# Reading a minibinder's interface with a dioxygenase-domain protein

The starting design is a 64-residue helical minibinder set against an intradiol ring-cleavage dioxygenase domain-containing protein from Flavobacteriaceae.

Target: MHKNTPRRAFLQKTLLATGGLSLLSTQSVSALTKSSPIEGYNPFTEEKTDLRTNVFGKHLVVTGKVYDSSGKLPLKNTLVEVWHLTPGSKKYRHRGKMYTDAQGRYRFVTDLPEKDASLTAKVNFKVSHGDSEQFTSLLLGQKDAYIRCDHWEKNNRLGDKLFPSSSSFLNTRTIQFNISI

Starting binder: MEVYPLGEGNAERIADVLRILDRYPDIENDPALERFVDALKQGNFGDAFRQYYAIKQIARRLEQ

Co-folded model of the target and the binder:
């Protein structure tokens, strides 16, 4: 008789509910899921840090630092390109680019991304410094934010700085999101 | 069946945690597992990811 604690049972049931969708899609279709941070990238993106089209709607502020590969040295003058689905649309009209300041910081404000019909709401990133570049995504939870597993693998030297922090005030969610390139 | 919006990547992390528990059953008693489950139930996917990372580090230490 195997041990099946309530926590293990919850995880198994939750995976089954998700795995039921995966079983319908087969393993090969599951591997072909199109949740890629490259989707919608446009290299001709305009330099700007205010992406809002509705000044009275729900907003998202994202700030953070870009660090070198050690996770210790903030990198100034680093190109940060961002894009996401326009709320209520399947088009990536919300996009901008900016450079990190002397302390490696970046910041932008946008309209709060809405969940795609089958996908998590997210903001995609391309970060470039010298010959190095990284594509990743900031993923939105109900009240917080999280990251992709491949972002964790690339950025784990950030320690606690790896994990996005989130807060809300009025109609604006503010998220801190750090990247190590 | 009620649709629960699990969020991108969490199915893979749940599967990985279940594999870890099969290999290192004592992790069932670790507070990180309890927090991981509670975070998933609440839709706090940032907290869930943080606890997943903690579970991975525990498993890594046990491998040595």
């Amino acid at each position: 008789m195997h041990k099946n604690t309530p926590r293990r049972a919850f995880l198994q049931k939750t995976l089954l509910a998700t795995g039921g969708l995966s079983l319908l899609s087969t393993q090969s279709v599951s591997a072909l899921t199109k949740s890629s941070p490259i989707e919608g990238y446009n290299p001709f993106t305009e330099e700007k840090t205010d992406l809002r089209t509705n000044v009275f709607g729900k907003h998202l502020v994202v700030t953070g630092k870009v660090y070198d590969s050690s996770g210790k040295l903030p990198l100034k003058n680093t190109l940060v390109e961002v894009w996401h689905l326009t709320p209520g649309s399947k088009k990536y009209r919300h996009r901008g680019k900016m450079y990190t300041d002397a302390q490696g910081r970046y910041r932008f404000v946008t309209d709060l991304p809405e969940k795609d019909a089958s996908l998590t709401a997210k903001v995609n990133f391309k970060v470039s410094h010298g010959d190095s570049e990284q594509f990743t995504s900031l993923l939105l939870g109900q009240k917080d934010a999280y990251i992709r597993c491949d972002h964790w693998e690339k950025n784990n030297r950030l320690g606690d700085k790896l994990f996005p922090s989130s807060s809300s005030f009025l109609n604006t969610r503010t998220i801190q999101f750090n990247i190590s390139i | 069946m009620e649709v629960y919006p699990l969020g991108e990547g969490n199915a893979e992390r749940i599967a990985d945690v279940l594999r870890i528990l099969d290999r290192y059953p004592d992790i069932e008693n670790d507070p990180a597992l309890e927090r991981f489950v509670d975070a998933l139930k609440q839709g706090n996917f940032g907290d869930a990811f943080r606890q997943y990372y903690a579970i991975k580090q525990i498993a890594r230490r046990l491998e040595q």

Binder helices 1 to 3 meet the target's N-terminal helix around Arg7, Arg8, Phe10 and Leu11. The binder's opening loop reaches target Lys122 and Arg148, while helix 4 lies against target Tyr146, Trp152 and Phe163.

Every structure and change in binding here is computed, not measured. Each design is compared with the reference, the best so far.

## 1. E8Q+R13F+D22W

Binder Glu8 forms salt bridges with target Lys122 and Arg148, Arg13 rests on target Cys149, and Asp22 pairs with target Arg8. What is the expected binding outcome?

Prediction: Probably much diminished binding. No reliable pose emerges. Removing two carboxylates that face positive charges is a plausible cause.

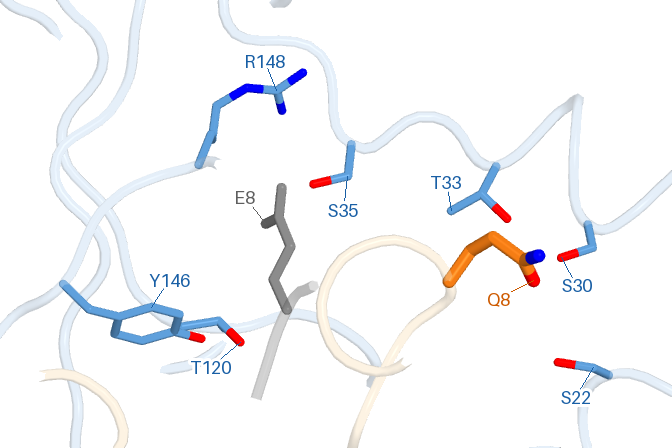
E8Q overlaid on the reference pose near target Tyr146 and Arg148, with the old side chain gray, the new one orange and target residues blue. Dashes in these pictures mark polar contacts in a single prediction; only those that persist from model to model count as bonds in the text.

## 2. L33R+E34Q+D47E

Binder Leu33 and Glu34 lie against target Arg7, and Asp47 grazes target Asp144. Does this design bind less or more avidly than the reference?

Prediction: Far less avidly. Its placement is uncertain, but adding a positive charge and removing a negative one beside target Arg7 may create repulsion.

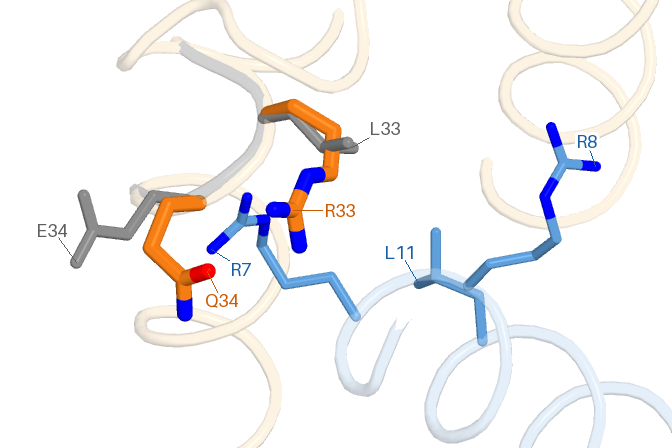
L33R+E34Q overlaid on the reference pose beside target Arg7, Arg8 and Leu11.

## 3. L6F+L21Y+G43W

Binder Leu6 sits against target Thr14 and Thr18. Leu21 brushes target Arg8, and Gly43 brushes target Gln142 and Asp144. Would these substitutions help or hurt?

Prediction: Hurt, badly. No trustworthy complex results; perhaps these sites lack room for three aromatic rings.

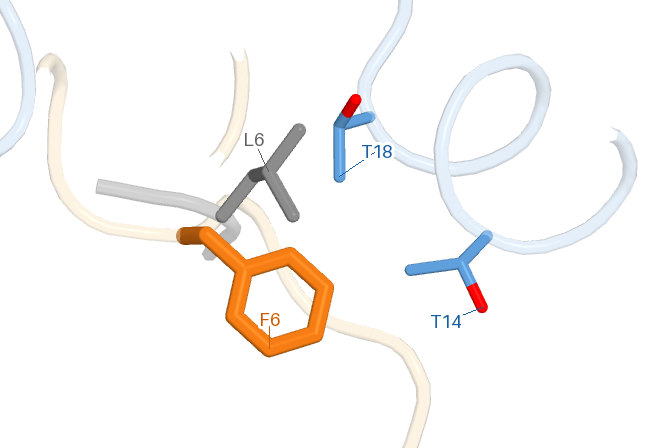
L6F beside target Thr14 and Thr18.

## 4. M1L+N10F+F49H+Y53W

Binder Met1 has no consistent contact, and Asn10 skims target Tyr146. Phe49 and Tyr53 both meet target Trp152 and Phe163, with Phe49 also touching target Ile147 and Cys149. Better, worse or a tie?

Prediction: Better. Binder Phe10 and His49 settle against target Tyr146, His49 hydrogen-bonds to target Glu153, and Trp53 spreads over target Glu153, Lys154, Asn156 and Phe163. Leu1 remains free, while the binder's unchanged Arg13 gains a salt bridge to target Glu153. Broader ring packing with polar partners probably contributes. All four substitutions enter the reference.

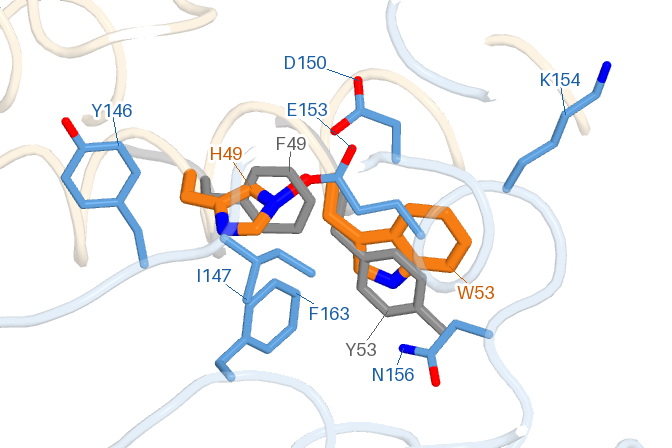
F49H+Y53W among target Tyr146, Glu153, Asn156 and Phe163.

## 5. L6V+G7A+F45W

Binder Leu6 contacts target Thr14 and Thr18, and Gly7 grazes target Tyr146. Phe45 leans on that tyrosine and makes a backbone hydrogen bond with target Asp144. How is the thermodynamic favourability of binding affected?

Prediction: It goes up. Binder Val6 makes lighter contact, but Ala7 and Trp45 both nestle against target Leu119 and Tyr146, and the backbone bond survives. Fuller coverage of this hydrophobic patch is a likely reason. This design becomes the reference.

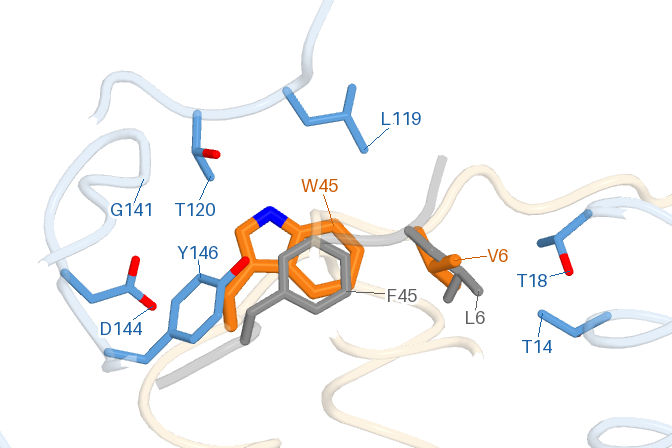
F45W+L6V with target Thr14, Thr18, Leu119 and Tyr146.

## 6. I14D+E28S+R50L

Binder Ile14 packs against target Leu11 and Thr14, and Glu28 pairs with target Arg8. Arg50 bridges to target Asp160 and lies on target Phe163. What should we expect of binding?

Prediction: Probably a steep decline. No dependable pose is found. Putting a charge against leucine while removing two salt-bridge partners could be costly.

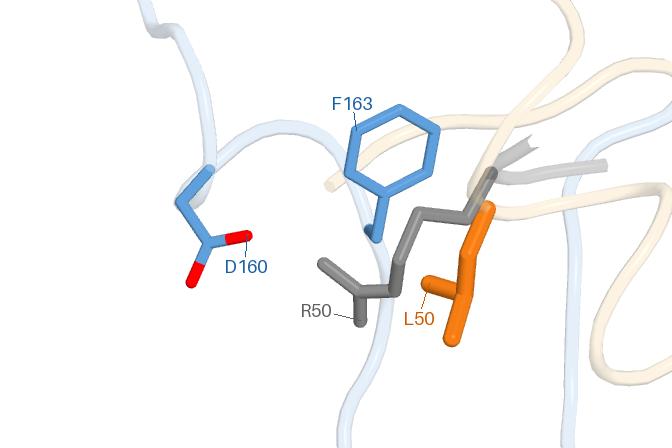
R50L overlaid on the reference pose beside target Asp160 and Phe163.

## 7. G9K+R19E+L21K

Binder Gly9 lies just within reach of target Arg148. Arg19 hydrogen-bonds to the backbone of target Leu23, and Leu21 makes a backbone hydrogen bond with target Arg8. Is binding less or more avid?

Prediction: Much less avid. The pose is unresolved. Both lysines would sit near target arginines, and glutamate cannot donate arginine's hydrogen bond; either could matter.

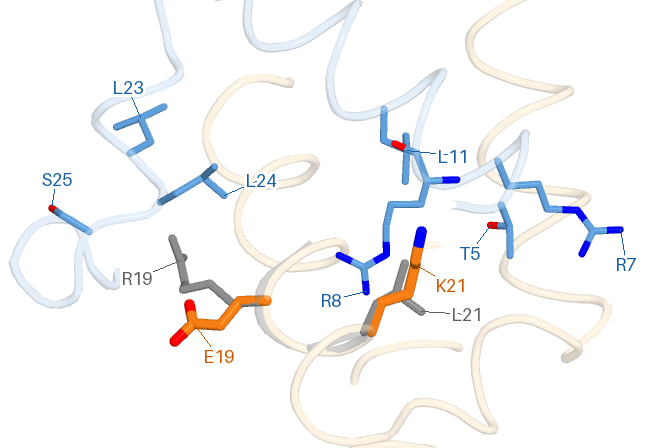
R19E+L21K overlaid on the reference pose near target Arg8 and Leu23.

## 8. F10K+E34Y+H49Y+R50Y

Binder Phe10 and His49 touch target Tyr146, and His49 also bonds to target Glu153. Glu34 and Arg50 form salt bridges with target Arg7 and Asp160, respectively. Do these substitutions help or hurt?

Prediction: They hurt considerably. No convincing arrangement appears. Losing a packing ring and two charge pairs may explain it, so the result says little about H49Y alone.

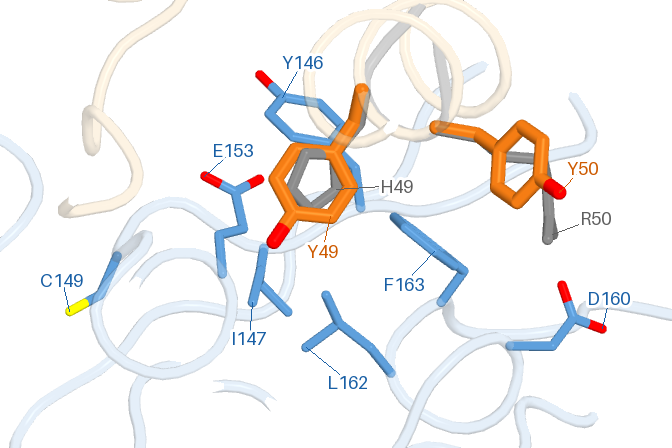
H49Y+R50Y overlaid on the reference pose near target Tyr146, Glu153, Asp160 and Phe163.

## 9. V3R+A7R+L21I

Binder Val3 touches target Ala17, Ala7 fits against target Leu119 and Tyr146, and Leu21's backbone bonds to target Arg8. Which tag fits: better, worse or tie?

Prediction: Worse, by a wide margin. Binder Arg3 finds no lasting partner, and Ile21 loses the backbone bond. The binder's Arg7 keeps target Tyr146 but approaches target Lys115. Repulsion may be unsettling the opening loop, where binder Tyr4 and Pro5 also lose contacts.

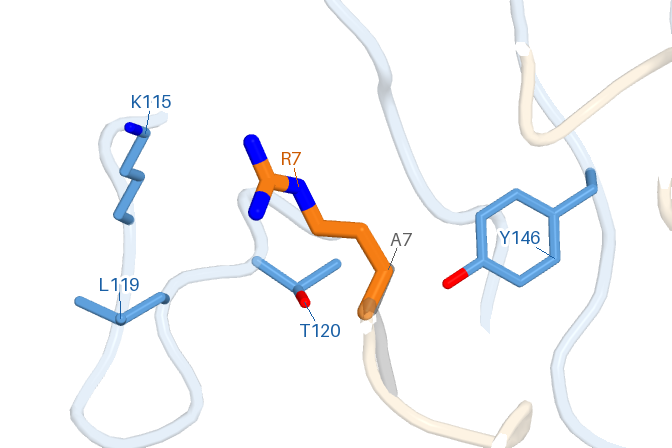
A7R near target Lys115, Leu119 and Tyr146.

## 10. V6A+L18K+N29P+E34D

Binder Val6 lightly touches target Thr14, Thr18 and Leu119, while Leu18 packs among target Leu11, Gln12 and Leu24. Asn29 has no regular partner, and Glu34 pairs with target Arg7. Does binding become more or less favourable?

Prediction: Far less favourable. Binder Asp34 keeps the salt bridge and Pro29 gains contacts with target Arg7 and Leu11. However, Ala6 only grazes target Thr18, and Lys18 only target Leu15. Lost hydrophobic packing probably outweighs the gains.

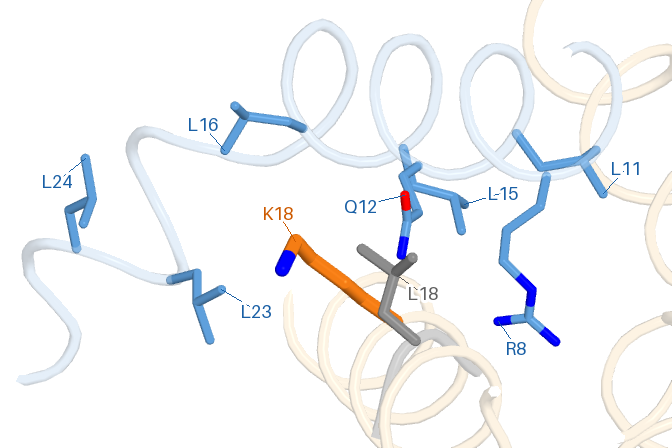
L18K among target Leu11, Gln12, Leu15 and Leu24.

## 11. D16K+N44R+K56N

Binder Asp16 and Lys56 make no persistent contacts, and Asn44 skims target Asp144. What binding outcome is expected?

Prediction: Probably improved binding. Binder Lys16 and Arg44 merely brush target Glu153 and Asp144, and Asn56 stays free. Binder Tyr52 takes over from His49 in bonding to target Glu153, Trp53 bonds to the backbone of target Asn156, and Ala7 loses target Leu119. The contacts give no clear explanation, though longer-range charge attraction may help. This is the new reference.

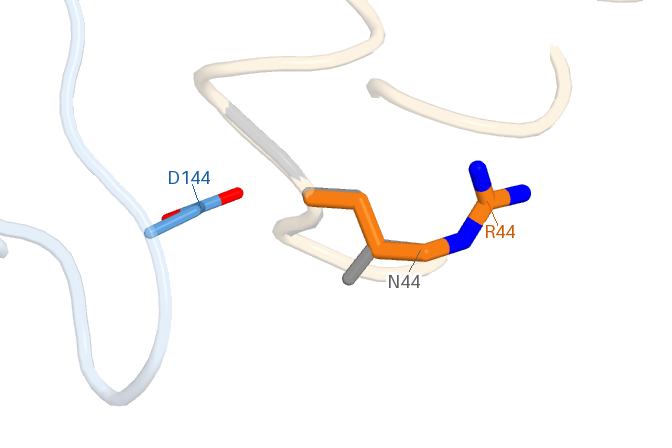
N44R beside target Asp144.

## 12. V3F+A7V+R50V

Binder Val3 grazes target Ala17, Ala7 rests on target Tyr146, and Arg50 on target Phe163. Does this design bind less or more avidly?

Prediction: Far less avidly. Binder Phe3 brushes target Thr14, and both new valines keep their predecessors' partners. Yet binder Pro5 leaves target Leu119, and Glu8 loses its salt bridge to target Arg148. Extra bulk may displace the loop.

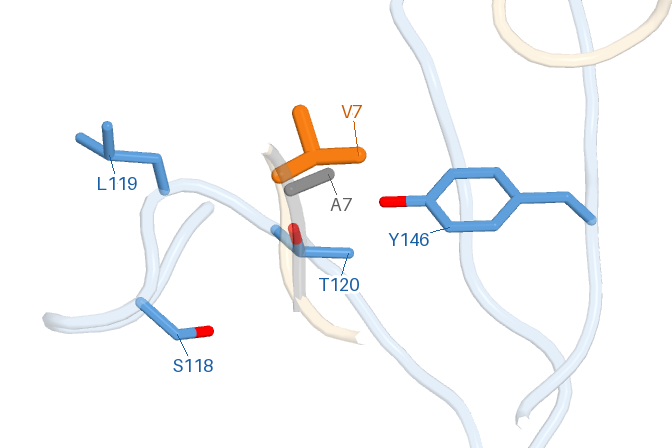
A7V beside target Leu119 and Tyr146.

## 13. E8I+E28Y+R50W

Binder Glu8 pairs with target Lys122 and Arg148, Glu28 pairs with target Arg8, and Arg50 lies on target Phe163. Would these substitutions help or hurt the interaction?

Prediction: Hurt, severely. The binder cannot be placed with confidence. As in design 1, two acidic partners of target cations disappear, which added hydrophobic surface seems unable to offset.

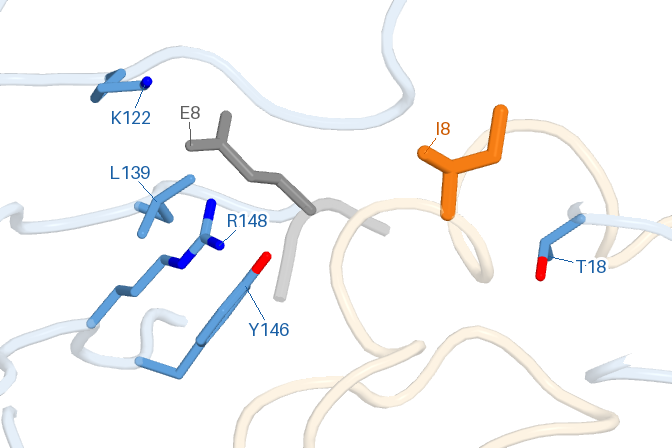
E8I overlaid on the reference pose near target Lys122, Leu139 and Arg148.

## 14. A11D+E12K+W53F

Binder Ala11 skims target Leu15, Thr18 and Leu23, and Glu12 pairs with target Arg148. Trp53 covers target Trp152, Asn156, Gly159, Asp160 and Phe163, bonding to the Asn156 backbone. Better, worse or tie?

Prediction: Much worse. Binder Asp11 presses a charge against target Leu23, and Lys12 forfeits the salt bridge. Phe53 touches only target Glu153, Asn156 and Phe163, and its ring has no NH to donate a hydrogen bond. Each change could contribute.

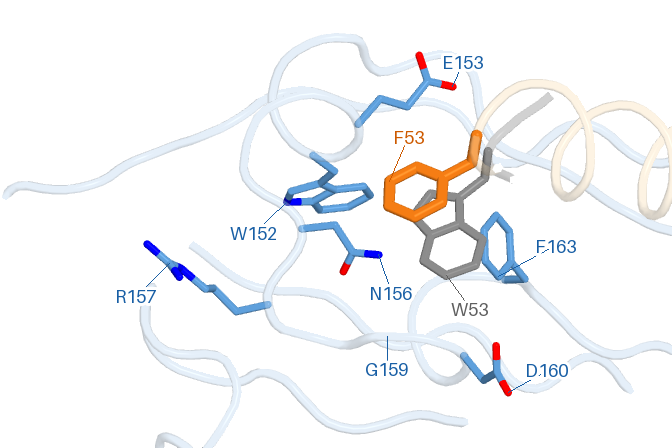
W53F among target Trp152, Glu153, Asn156 and Phe163.

## 15. Y4F+E8N+L40E

Binder Tyr4 and Leu40 both pack against target Phe10, while Glu8 bridges target Lys122 and Arg148. What happens to the favourability of binding?

Prediction: It drops sharply. No credible pose remains. Neutral asparagine cannot form salt bridges, and glutamate probably suits an aromatic neighbour poorly.

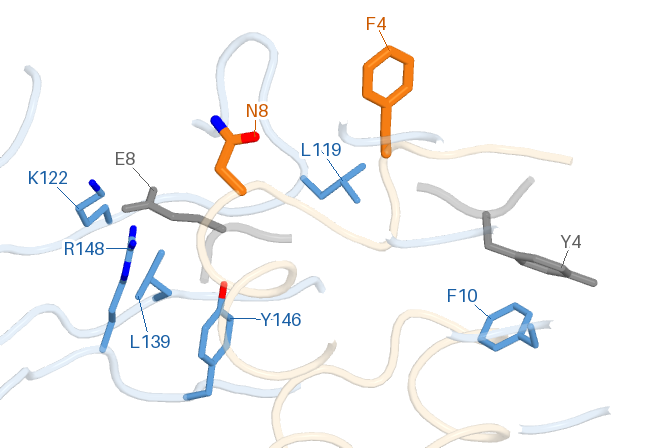
E8N+Y4F overlaid on the reference pose near target Phe10, Lys122 and Arg148.

## What this target wants

Design 11, which also carries the substitutions of designs 4 and 5, is the best overall. It is predicted to bind far better than the start, with a confidently modelled interface.

Final binder: LEVYPVAEGFAERIAKVLRILDRYPDIENDPALERFVDALKQGRWGDAHRQYWAINQIARRLEQ

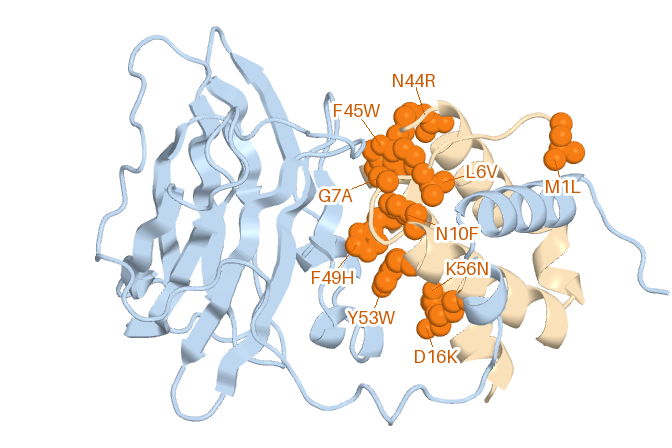
The final complex, with the target pale blue, the binder pale orange and side chains that differ from the start as orange spheres.

Because substitutions always come in groups, lessons about single positions remain inferences.

Against the target's N-terminal helix, the predictions favor hydrophobic binder residues: Ile14, Leu18, Phe36, Val37 and Leu40 cover target Phe10 and Leu11. They favor acids opposite the target's basic residues: binder Glu8 for Lys122 and Arg148, Glu12 for Arg148, Asp22 and Glu28 for Arg8, and Glu34 for Arg7.

Around target Tyr146, they favor a small binder Ala7 together with the rings of Phe10, Trp45 and His49. Near target Trp152, Glu153 and Phe163, they favor binder side chains that can both pack and donate hydrogen bonds, such as Arg50, Tyr52 and Trp53. Every design replacing binder Glu8 or Arg50 has much weaker predicted binding.

The predictions argue against bulk beyond alanine at binder position 7, charges in the hydrophobic patches, and new positive charges beside the target's arginines and lysines.